# Antibody Fv variants against a Rhodospirillum rubrum CheY protein

The target was the response regulator receiver domain protein (CheY) from Rhodospirillum rubrum: MTDTVNDQQSDLVLIVGENPITREVLSRWLSADGWMVIATDSGPKALTQAAERRPGVMLVDLDQPEAEGDETFARLRQIPAYAPRLLALLSHAPPARRQALRQVGVLGVFVKPIDLKSVSAFLGAPDGQESCR

The starting Fv, numbered sequentially along each chain, was: VH: EVQLVESGGGLVQPGGSLRLSCAASGFDVDLYNVHWVRKAPGKGLEWVARISLYEDTIRYADSVKGRFTISADTSKNTAYLQMNSLRAEDTAVYYCSRSSRRYTLTLDYWGQGTLVTVSS VL: DIQMTQSPSSLSASVGDRVTITCRASQDISSKLAWYQEKPGKAPKLLIYSASKLQSGVPSRFSGSRSGTDFTLTISSLQPEDFATYYCQQAYSYPGTFGQGTKVEIK

Predicted starting complex, target first:
């Protein structure tokens, strides 16, 4: 991971997960927060989008047995000069799972059912914009 | 597809009233801010009012305070502008628009507008 | 209220020209400035937000920049569809005030 990633789209979020309701709810919520949002239903499609669009944030649902969260995160590191903020969604996140995710660079872990306001608070504004007074 | 469609404009005498509607589709009015902006003949754009159902707050331009009331009906996904005590200087095309919760004054989508004419 | 002073009020240009429009805020507004395009009979369209960020679907020939309280909209190579009136708007505080507009006309 480099200290500077100049060509990332800092206001773009990629949502990865098989559940279409989860994708739609997160997309509607984050769009209303001011994020640009794209979503996909598979790890391989997510890696293609990450390489092409270079989203500043990736939000990955790890509950699927085939999601291979660690493999997806490992392959993301193979993309040149790319260091997105990685967030994970899980139904269960015991301490050992949280530690393993932290070791692979996941910055935030959110347990379902998702508290949408907590996701927004963790992410902050897309470009650091201050709210209007 | 995000769309806003204004309606309710028309000809009214000074001192009269009109209610404008802004029917929204492709987004939920309770998650965004909805604004009214007007353009008087031969003049530029003037911000008029904003409602935020998420924050439960309303703001008005000084030129319309006490005369105009902005509201929304989430079951119809529609915002309204009640205009009372209309004056000739209120003559304008009225646009509705929206903003996100974080870019509260950046108006990313606009309707086509509805004309209000206040004339004797 | 924050005043937005836009210049020039109008300009004439040819297709292919580089066009620059400026807007000055009466106080610091950070980067909280938007640019809109208005064509006759059409709704205004957001081009640039946060002084320099391109709205989705807007051609890359449009760009914005900031120097202190001075903001600039640039069209790198004017196209026939770019003849319109352009407005800046501060997005810093209520009321969200607009500049008076710049009409870009065919030469």
């Amino acid at each position: 991971m480099t200290d500077t990633v100049n060509d990332q789209q800092s206001d773009l979020v990629l949502i990865v997960g098989e559940n279409p309701i989860t994708r739609e709810v997160l997309s509607r919520w984050l769009s209303a927060d001011g994020w640009m949002v794209i979503a996909t239903d598979s790890g391989p499609k997510a890696l293609t989008q990450a390489a092409e669009r270079r989203p500043g944030v990736m939000l990955v649902d790890l509950d699927q047995p085939e999601a291979e969260g660690d493999e997806t995160f490992a392959r993301l590191r193979q993309i040149p000069a790319y260091a997105p903020r990685l967030l994970a969604l899980l139904s269960h996140a015991p301490p050992a799972r949280r530690q393993a995710l932290r070791q692979v660079g996941v910055l935030g872990v959110f347990v379902k059912p998702i508290d949408l306001k907590s996701v927004s608070a963790f992410l902050g504004a897309p470009d650091g914009q201050e709210s209007c007074r | 597809e995000v769309q806003l469609v204004e309606s309710g404009g028309g000809l009214v005498q000074p001192g009269g009233s009109l209610r404008l509607s802004c029917a929204a589709s492709g987004f939920d009015v309770d998650l965004y801010n909805v604004h009214w902006v007007r353009k008087a003949p031969g003049k530029g754009l003037e911000w008029v009012a904003r409602i935020s159902l998420y924050e439960d707050t309303i703001r008005y331009a000084d030129s319309v305070k006490g005369r105009f009331t902005i509201s929304a009906d989430t079951s119809k996904n529609t915002a309204y502008l009640q205009m009372n005590s209309l004056r000739a200087e209120d003559t304008a095309v009225y646009y509705c628009s929206r903003s996100s919760r974080r870019y509260t004054l950046t108006l990313d989508y606009w309707g086509q507008g509805t004309l209000v004419t206040v004339s004797s | 209220d924050i005043q937005m002073t836009q210049s020039p009020s109008s300009l004439s240009a040819s297709v292919g020209d580089r066009v620059t429009i400026t807007c000055r805020a009466s106080q610091d507004i950070s980067s909280k400035l938007a640019w809109y395009q208005e064509k006759p009979g059409k709704a205004p369209k957001l081009l640039i937000y946060s002084a320099s960020k391109l709205q989705s679907g807007v051609p890359s020939r449009f760009s914005g920049s900031r120097s202190g309280t001075d903001f600039t909209l640039t069209i790198s190579s004017l196209q026939p569809e770019d003849f319109a009136t352009y407005y800046c708007q501060q997005a810093y505080s209520y009321p969200g005030t607009f500049g008076q507009g710049t009409k870009v006309e065919i030469k």

All structures and effects here were computed, and none was measured by experiment.

## Heavy-chain R102K

Heavy-chain Arg102, in CDR-H3, formed a salt bridge with the target's Asp33, hydrogen-bonded to its Ser120 backbone and lay against Ala125. The R102K variant was predicted to keep about the same affinity, and the parent stayed. Lysine retained only a packing contact with Asp33, so arginine's polar contacts here were probably dispensable.

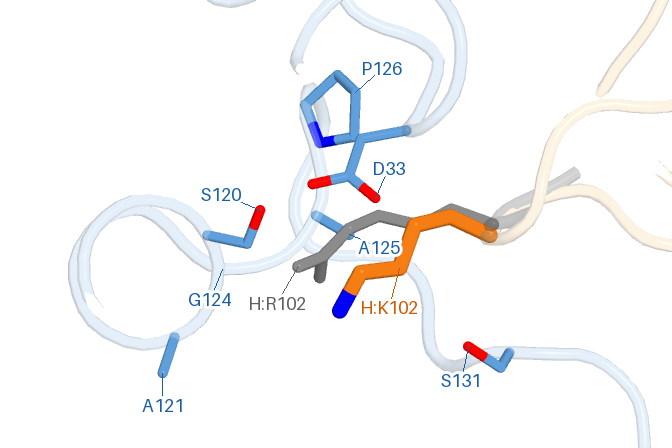
Heavy-chain R102K near the target's Asp33, Ser120 and Ala125, with the old side chain gray, the new one orange and target residues blue. The close-ups each come from a single predicted structure, whose polar contacts are dashed; the discussion ignores those that don't recur across predictions.

## Heavy-chain R101Y/T104G with light-chain Y49R

Heavy-chain Arg101 nestled against the target's Trp29, Ala32 and Asp33, with backbone hydrogen bonds to Trp29 and Ala32 and a salt bridge to Asp33. Heavy-chain Thr104 grazed the target's Cys132, and light-chain Tyr49 hydrogen-bonded to its Asp11.

Predicted engagement fell below the parent's, and the complex could not be modelled reliably. Tyrosine cannot supply arginine's salt bridge, though any of the swaps could have contributed.

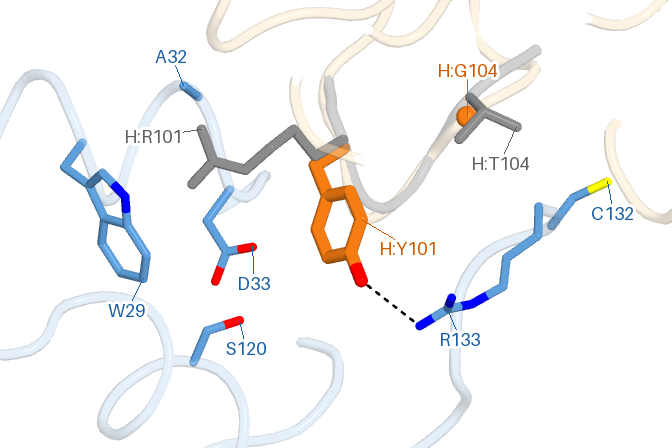
Heavy-chain R101Y/T104G with the target's Trp29, Ala32, Asp33 and Cys132.

## Heavy-chain L31F

Heavy-chain Leu31, in CDR-H1, rested against the target's Trp29. I'd call L31F a loser for predicted binding. No dependable pose emerged, but since this swap came alone, it suggests that the spot beside Trp29 needs leucine's shape as well as its hydrophobicity.

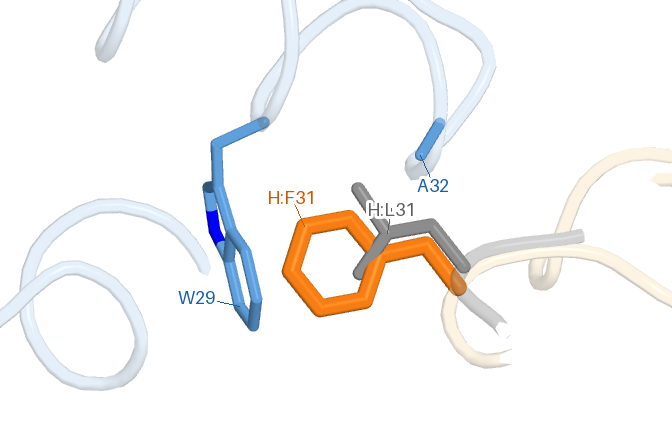
Heavy-chain L31F beside the target's Trp29 and Ala32.

## Heavy-chain R101L with light-chain K32L/A91M

Besides the Asp33 salt bridge of heavy-chain Arg101, this involved light-chain Lys32, which met the target's tail at Gln129 to Ser131, and light-chain Ala91, which brushed Cys132. The change hurt predicted binding and left the pose uncertain. Leucine side chains cannot donate the hydrogen bonds that arginine and lysine had made, a plausible cost.

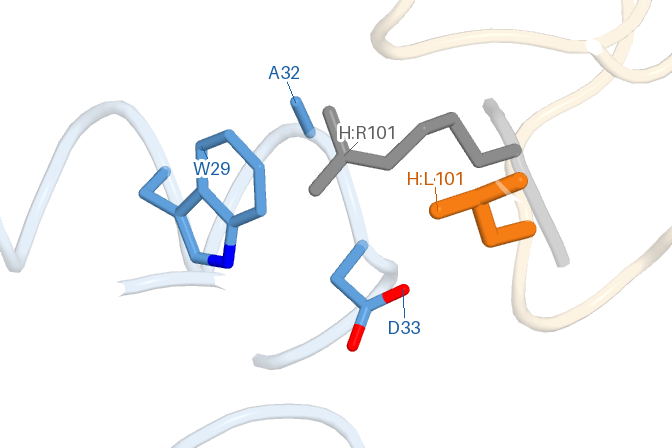
Heavy-chain R101L with the target's Trp29, Ala32 and Asp33.

## Heavy-chain R59Y/R101K with light-chain S50Y

Heavy-chain Arg59 skimmed the target's Arg133, heavy-chain Arg101 paired with its Asp33, and light-chain Ser50 hydrogen-bonded to its Asp127 and Gln129. The variant lost predicted affinity and had no trustworthy placement. Keeping a positive charge at 101 was not enough in this combination, although the bulky tyrosine at light-chain 50 may also have interfered.

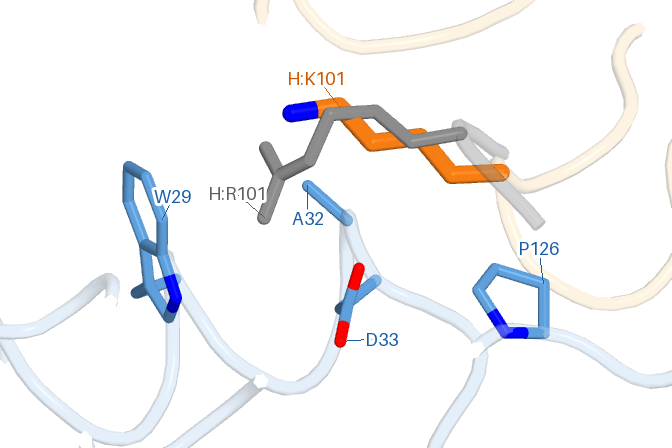
Heavy-chain R101K with the target's Trp29, Ala32 and Asp33.

## Heavy-chain R101W with light-chain K32S/S93E

Heavy-chain Arg101 held the target's helix at Trp29 to Asp33, light-chain Lys32 bonded to the target's tail backbone, and light-chain Ser93 just reached Cys132. Computed engagement was reduced, again without a reliable pose. Tryptophan lacks the charge and serine the reach of the residues they replaced, so both contact sites may have suffered.

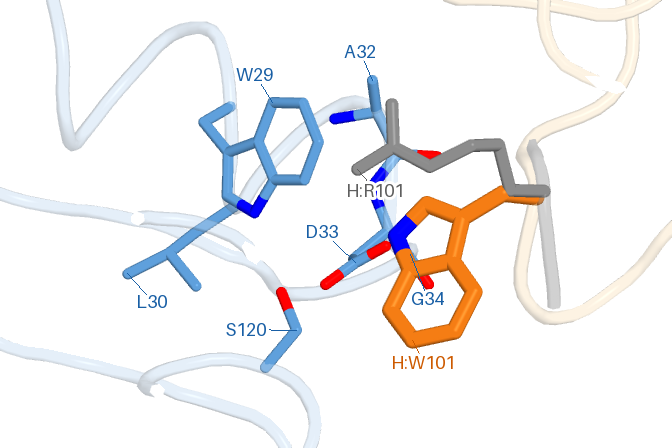
Heavy-chain R101W, overlaid on the parent's pose, with the target's Trp29, Ala32 and Asp33.

## Heavy-chain S100T

Heavy-chain Ser100 made only glancing contact with the target from Ser31 to Gly34. I'd call S100T a winner for predicted binding, and it became the parent.

Threonine settled against the target's Ala32 and Gly34, its extra methyl group probably filling space beside these small residues. Elsewhere, light-chain Lys53 gained a salt bridge to the target's Asp11, while some contacts with Gln129 and Glu130 dropped away.

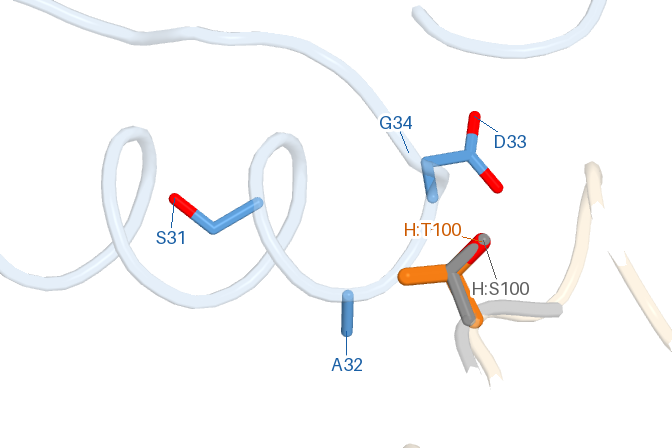
Heavy-chain S100T with the target's Ser31, Ala32, Asp33 and Gly34.

## Heavy-chain L31F/Y103R with light-chain S93N

Heavy-chain Leu31 touched the target's Trp29, heavy-chain Tyr103 lay across its Gly34, Pro126 and Asp127, and light-chain Ser93 grazed its last residues. The change was predicted to hurt binding.

Phe31 lost the Trp29 contact, Arg103 engaged only Gly34, and Asn93 stayed peripheral. L31F had already scored poorly alone, making it the likeliest cause and leaving the value of Y103R open.

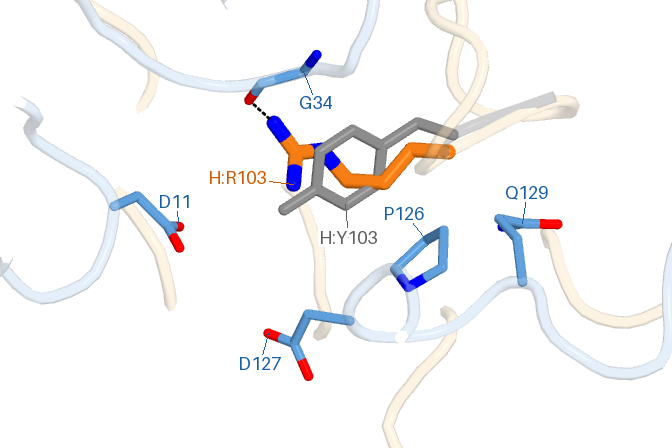
Heavy-chain Y103R with the target's Asp11, Gly34, Pro126 and Asp127.

## Heavy-chain R102N with light-chain Y92S/S93E

Heavy-chain Arg102 reached the target's Asp33, Ser120 and Gly124 to Pro126, while light-chain Tyr92 and Ser93 only brushed Cys132 and Arg133. The variant gained predicted affinity and became the parent.

Asn102 gave up the salt bridge but hydrogen-bonded to the target's backbone at Asp33 and Ser131, and both light-chain positions remained marginal. On the heavy chain, Arg50 and Glu55 picked up the target's Arg133, and Thr104 bonded to its Cys132 backbone. A shorter residue at 102 may have let the target's tail settle closer, but no swap was isolated.

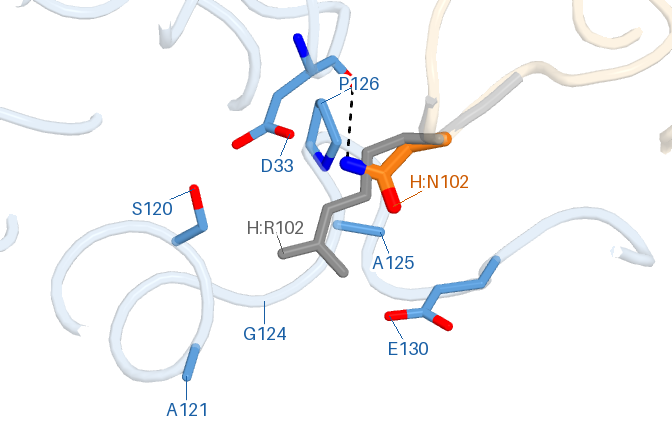
Heavy-chain R102N with the target's Asp33, Ser120, Ala125 and Pro126.

## Heavy-chain E55D/Y103R

Heavy-chain Glu55 formed a salt bridge with the target's Arg133, and heavy-chain Tyr103 still covered Gly34, Pro126 and Asp127. Modelled engagement improved, and both swaps were carried forward.

Asp55 had no stable target contact. Arg103, however, formed a salt bridge with the target's Asp11, hydrogen-bonded to the Gly34 and Asp127 backbones and lay along Gly128 and Glu130. Heavy-chain Asn102 and Thr104 also gained backbone bonds with Glu130. A long cation plausibly suits this acidic patch, although arginine had missed Asp11 in the earlier background and E55D may share the credit.

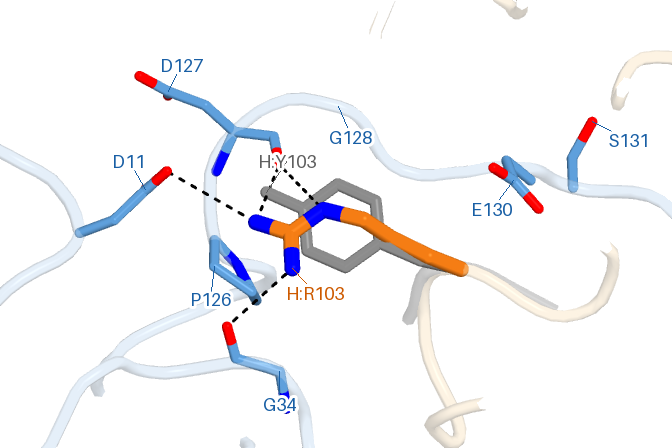
Heavy-chain Y103R with the target's Asp11, Gly34, Asp127 and Glu130.

## Heavy-chain R101K/R103H with light-chain Y49F

Heavy-chain Arg101 and Arg103 paired with the target's Asp33 and Asp11 respectively, and light-chain Tyr49 now only skimmed Asp11. I'd call this a heavy loser for predicted binding.

Lys101 stayed near Ala32 and Asp33 but lost the salt bridge and the Trp29 contacts. His103 held only Asp127, and Phe49 made no lasting contact. The likely reason is that neither heavy-chain replacement reproduced arginine's combination of reach, charge and hydrogen bonding.

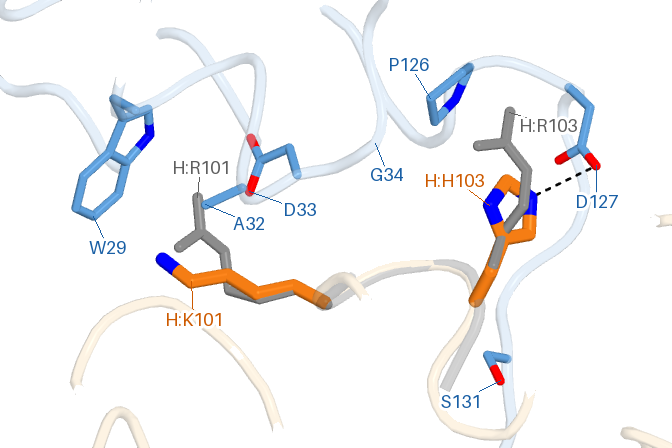
Heavy-chain R101K/R103H with the target's Trp29, Asp33, Gly34 and Asp127.

## Heavy-chain F27V/L31N

Heavy-chain Phe27 had no persistent target contact, while heavy-chain Leu31 leaned on the target's Trp29. The change badly hurt predicted binding, and no credible pose remained. Polar asparagine is probably a poor partner for the indole ring. Phe27 typically supports CDR-H1 from within, so shrinking it may have mattered too.

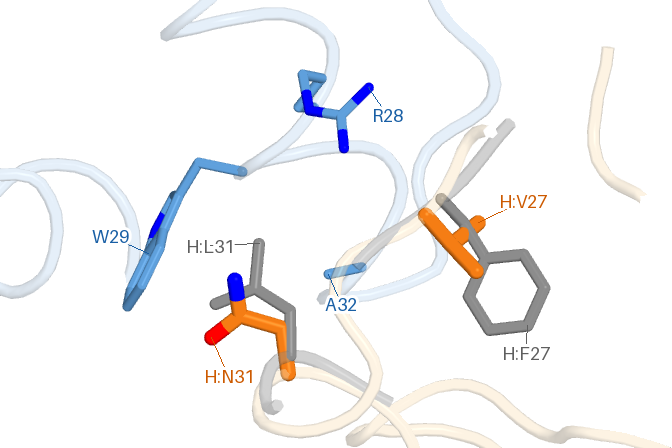
Heavy-chain F27V/L31N with the target's Arg28, Trp29 and Ala32.

## Heavy-chain Y32W with light-chain K32T

Heavy-chain Tyr32 touched the target's Ala32 and hydrogen-bonded to its backbone, and light-chain Lys32 lay against the target's Glu130. The variant roughly kept its predicted affinity, and the parent stayed.

Trp32 traded the hydrogen bond for added contact with the target's Ser31, and Thr32 still met Glu130. Heavy-chain Thr100 regained contact with Ala32, but heavy-chain Arg103 lost its Asp11 salt bridge. The extra packing may have offset the lost polar contacts.

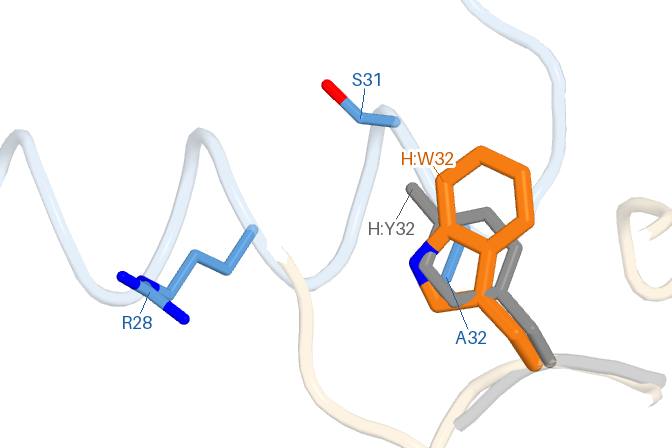
Heavy-chain Y32W with the target's Arg28, Ser31 and Ala32.

## Heavy-chain L31Y/R101N/N102F

Heavy-chain Leu31 and Arg101 both met the target's Trp29, while heavy-chain Asn102 linked its Asp33 backbone to Gln129 and Glu130. Predicted engagement dropped sharply, with no dependable pose. An aromatic at 31, a neutral residue at 101 and a large nonpolar one at 102 could each have been responsible.

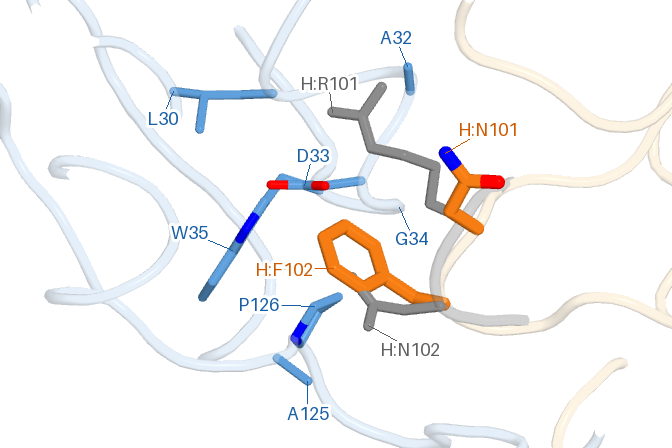
Heavy-chain R101N/N102F, overlaid on the parent's pose, with the target's Ala32, Asp33, Ala125 and Pro126.

## Heavy-chain Y32W/D55E

Heavy-chain Tyr32 bonded to the target's Ala32 backbone, and heavy-chain Asp55 had no regular partner. I'd call this pair a loser for modelled binding.

Trp32 again covered the target's Ser31 and Ala32, and heavy-chain Arg103 again lost Asp11. Glu55 did not recover its former salt bridge with the target's Arg133. The contacts don't explain why this fared worse than the other Y32W variant.

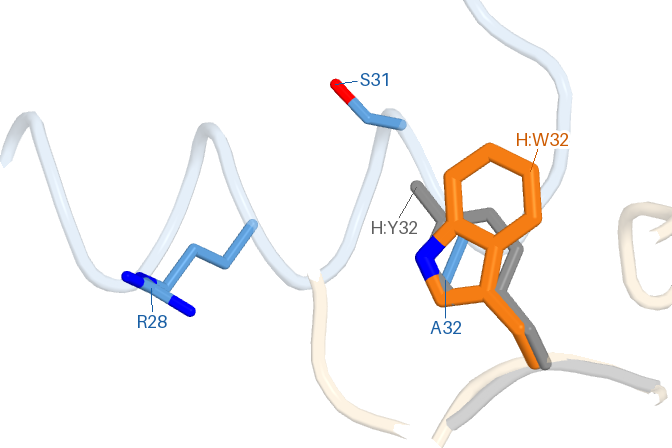
Heavy-chain Y32W beside the target's Arg28, Ser31 and Ala32.

## Heavy-chain R101H with light-chain A91N

Heavy-chain Arg101 spanned the target's Trp29 to Asp33, and light-chain Ala91 now sat against its Glu130. The change greatly hurt predicted binding and left the placement unresolved. Histidine, shorter and mostly uncharged, probably could not stand in for arginine, and Asn91 may have crowded the target's tail.

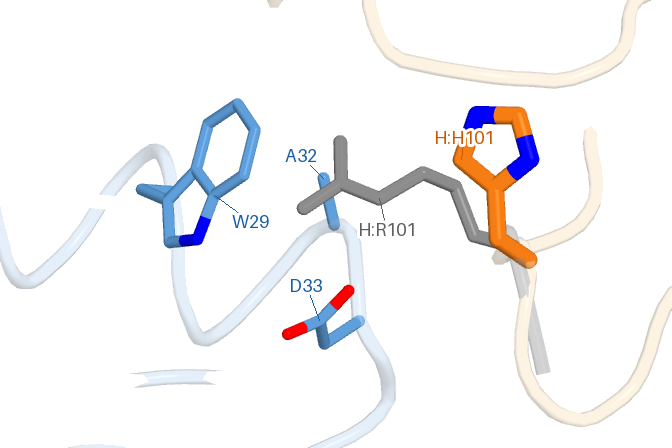
Heavy-chain R101H, overlaid on the parent's pose, with the target's Trp29, Ala32 and Asp33.

## Heavy-chain R50E/R101M/N102T

Heavy-chain Arg50 grazed the target's Arg133, heavy-chain Arg101 paired with Asp33, and heavy-chain Asn102 bridged the target's helix and tail. The variant lost much of its predicted affinity and could not be placed reliably. Methionine offers length without charge or hydrogen-bond donors, which may explain the result, though the other swaps were not separated from it.

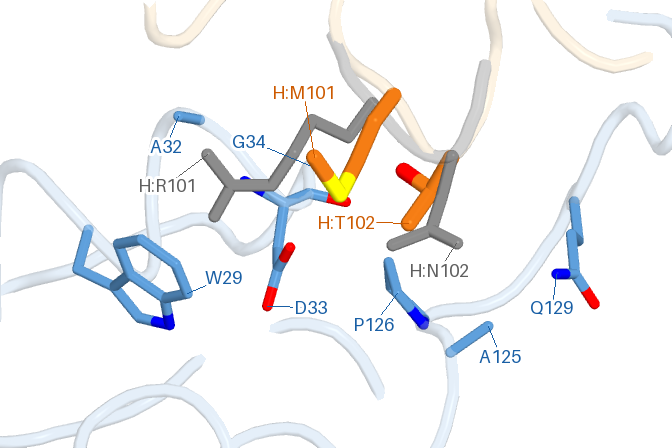
Heavy-chain R101M/N102T, overlaid on the parent's pose, with the target's Trp29, Asp33, Pro126 and Gln129.

## The best design and what the predictions favor

The best design carried heavy-chain E55D/S100T/R102N/Y103R and light-chain Y92S/S93E: VH: EVQLVESGGGLVQPGGSLRLSCAASGFDVDLYNVHWVRKAPGKGLEWVARISLYDDTIRYADSVKGRFTISADTSKNTAYLQMNSLRAEDTAVYYCSRSTRNRTLTLDYWGQGTLVTVSS VL: DIQMTQSPSSLSASVGDRVTITCRASQDISSKLAWYQEKPGKAPKLLIYSASKLQSGVPSRFSGSRSGTDFTLTISSLQPEDFATYYCQQASEYPGTFGQGTKVEIK

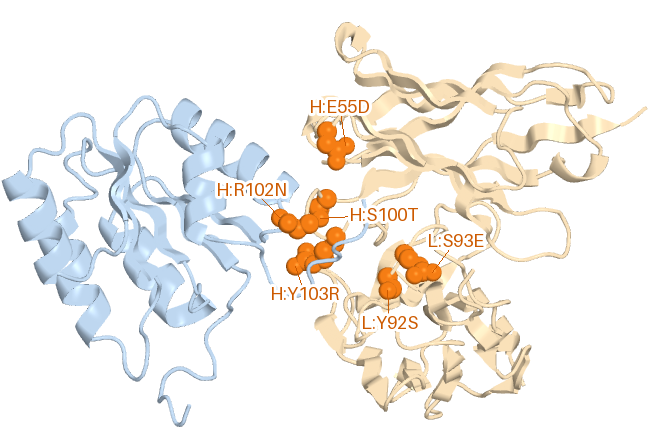
The final complex, with the target pale blue, the binder pale orange and side chains that differ from the start as orange spheres.

Its predicted binding was far better than the start's, with a confidently modelled interface carried largely by CDR-H3.

At the target's helix, the predictions favor heavy-chain Leu31 against Trp29, a small branched Thr100 beside Gly34, and Arg101 paired with Asp33. Heavy-chain Asp28, Tyr32 and Tyr54 completed that patch, meeting Arg28, Ala32 and Trp29 respectively. Every variant replacing Arg101 fared worse, though each had other swaps too.

At the target's acidic loops and tail, the predictions favor a compact polar Asn102 and a long cationic Arg103 that reaches Asp11, both gained in combination with other swaps. Heavy-chain residues 104 to 106 added backbone hydrogen bonds to Glu130, and light-chain Lys53 paired with the target's Asp127.

The swaps to avoid, on these predictions, are aromatic or polar residues at heavy-chain 31 and replacements for the arginines at heavy-chain 101 and 103, even seemingly conservative ones.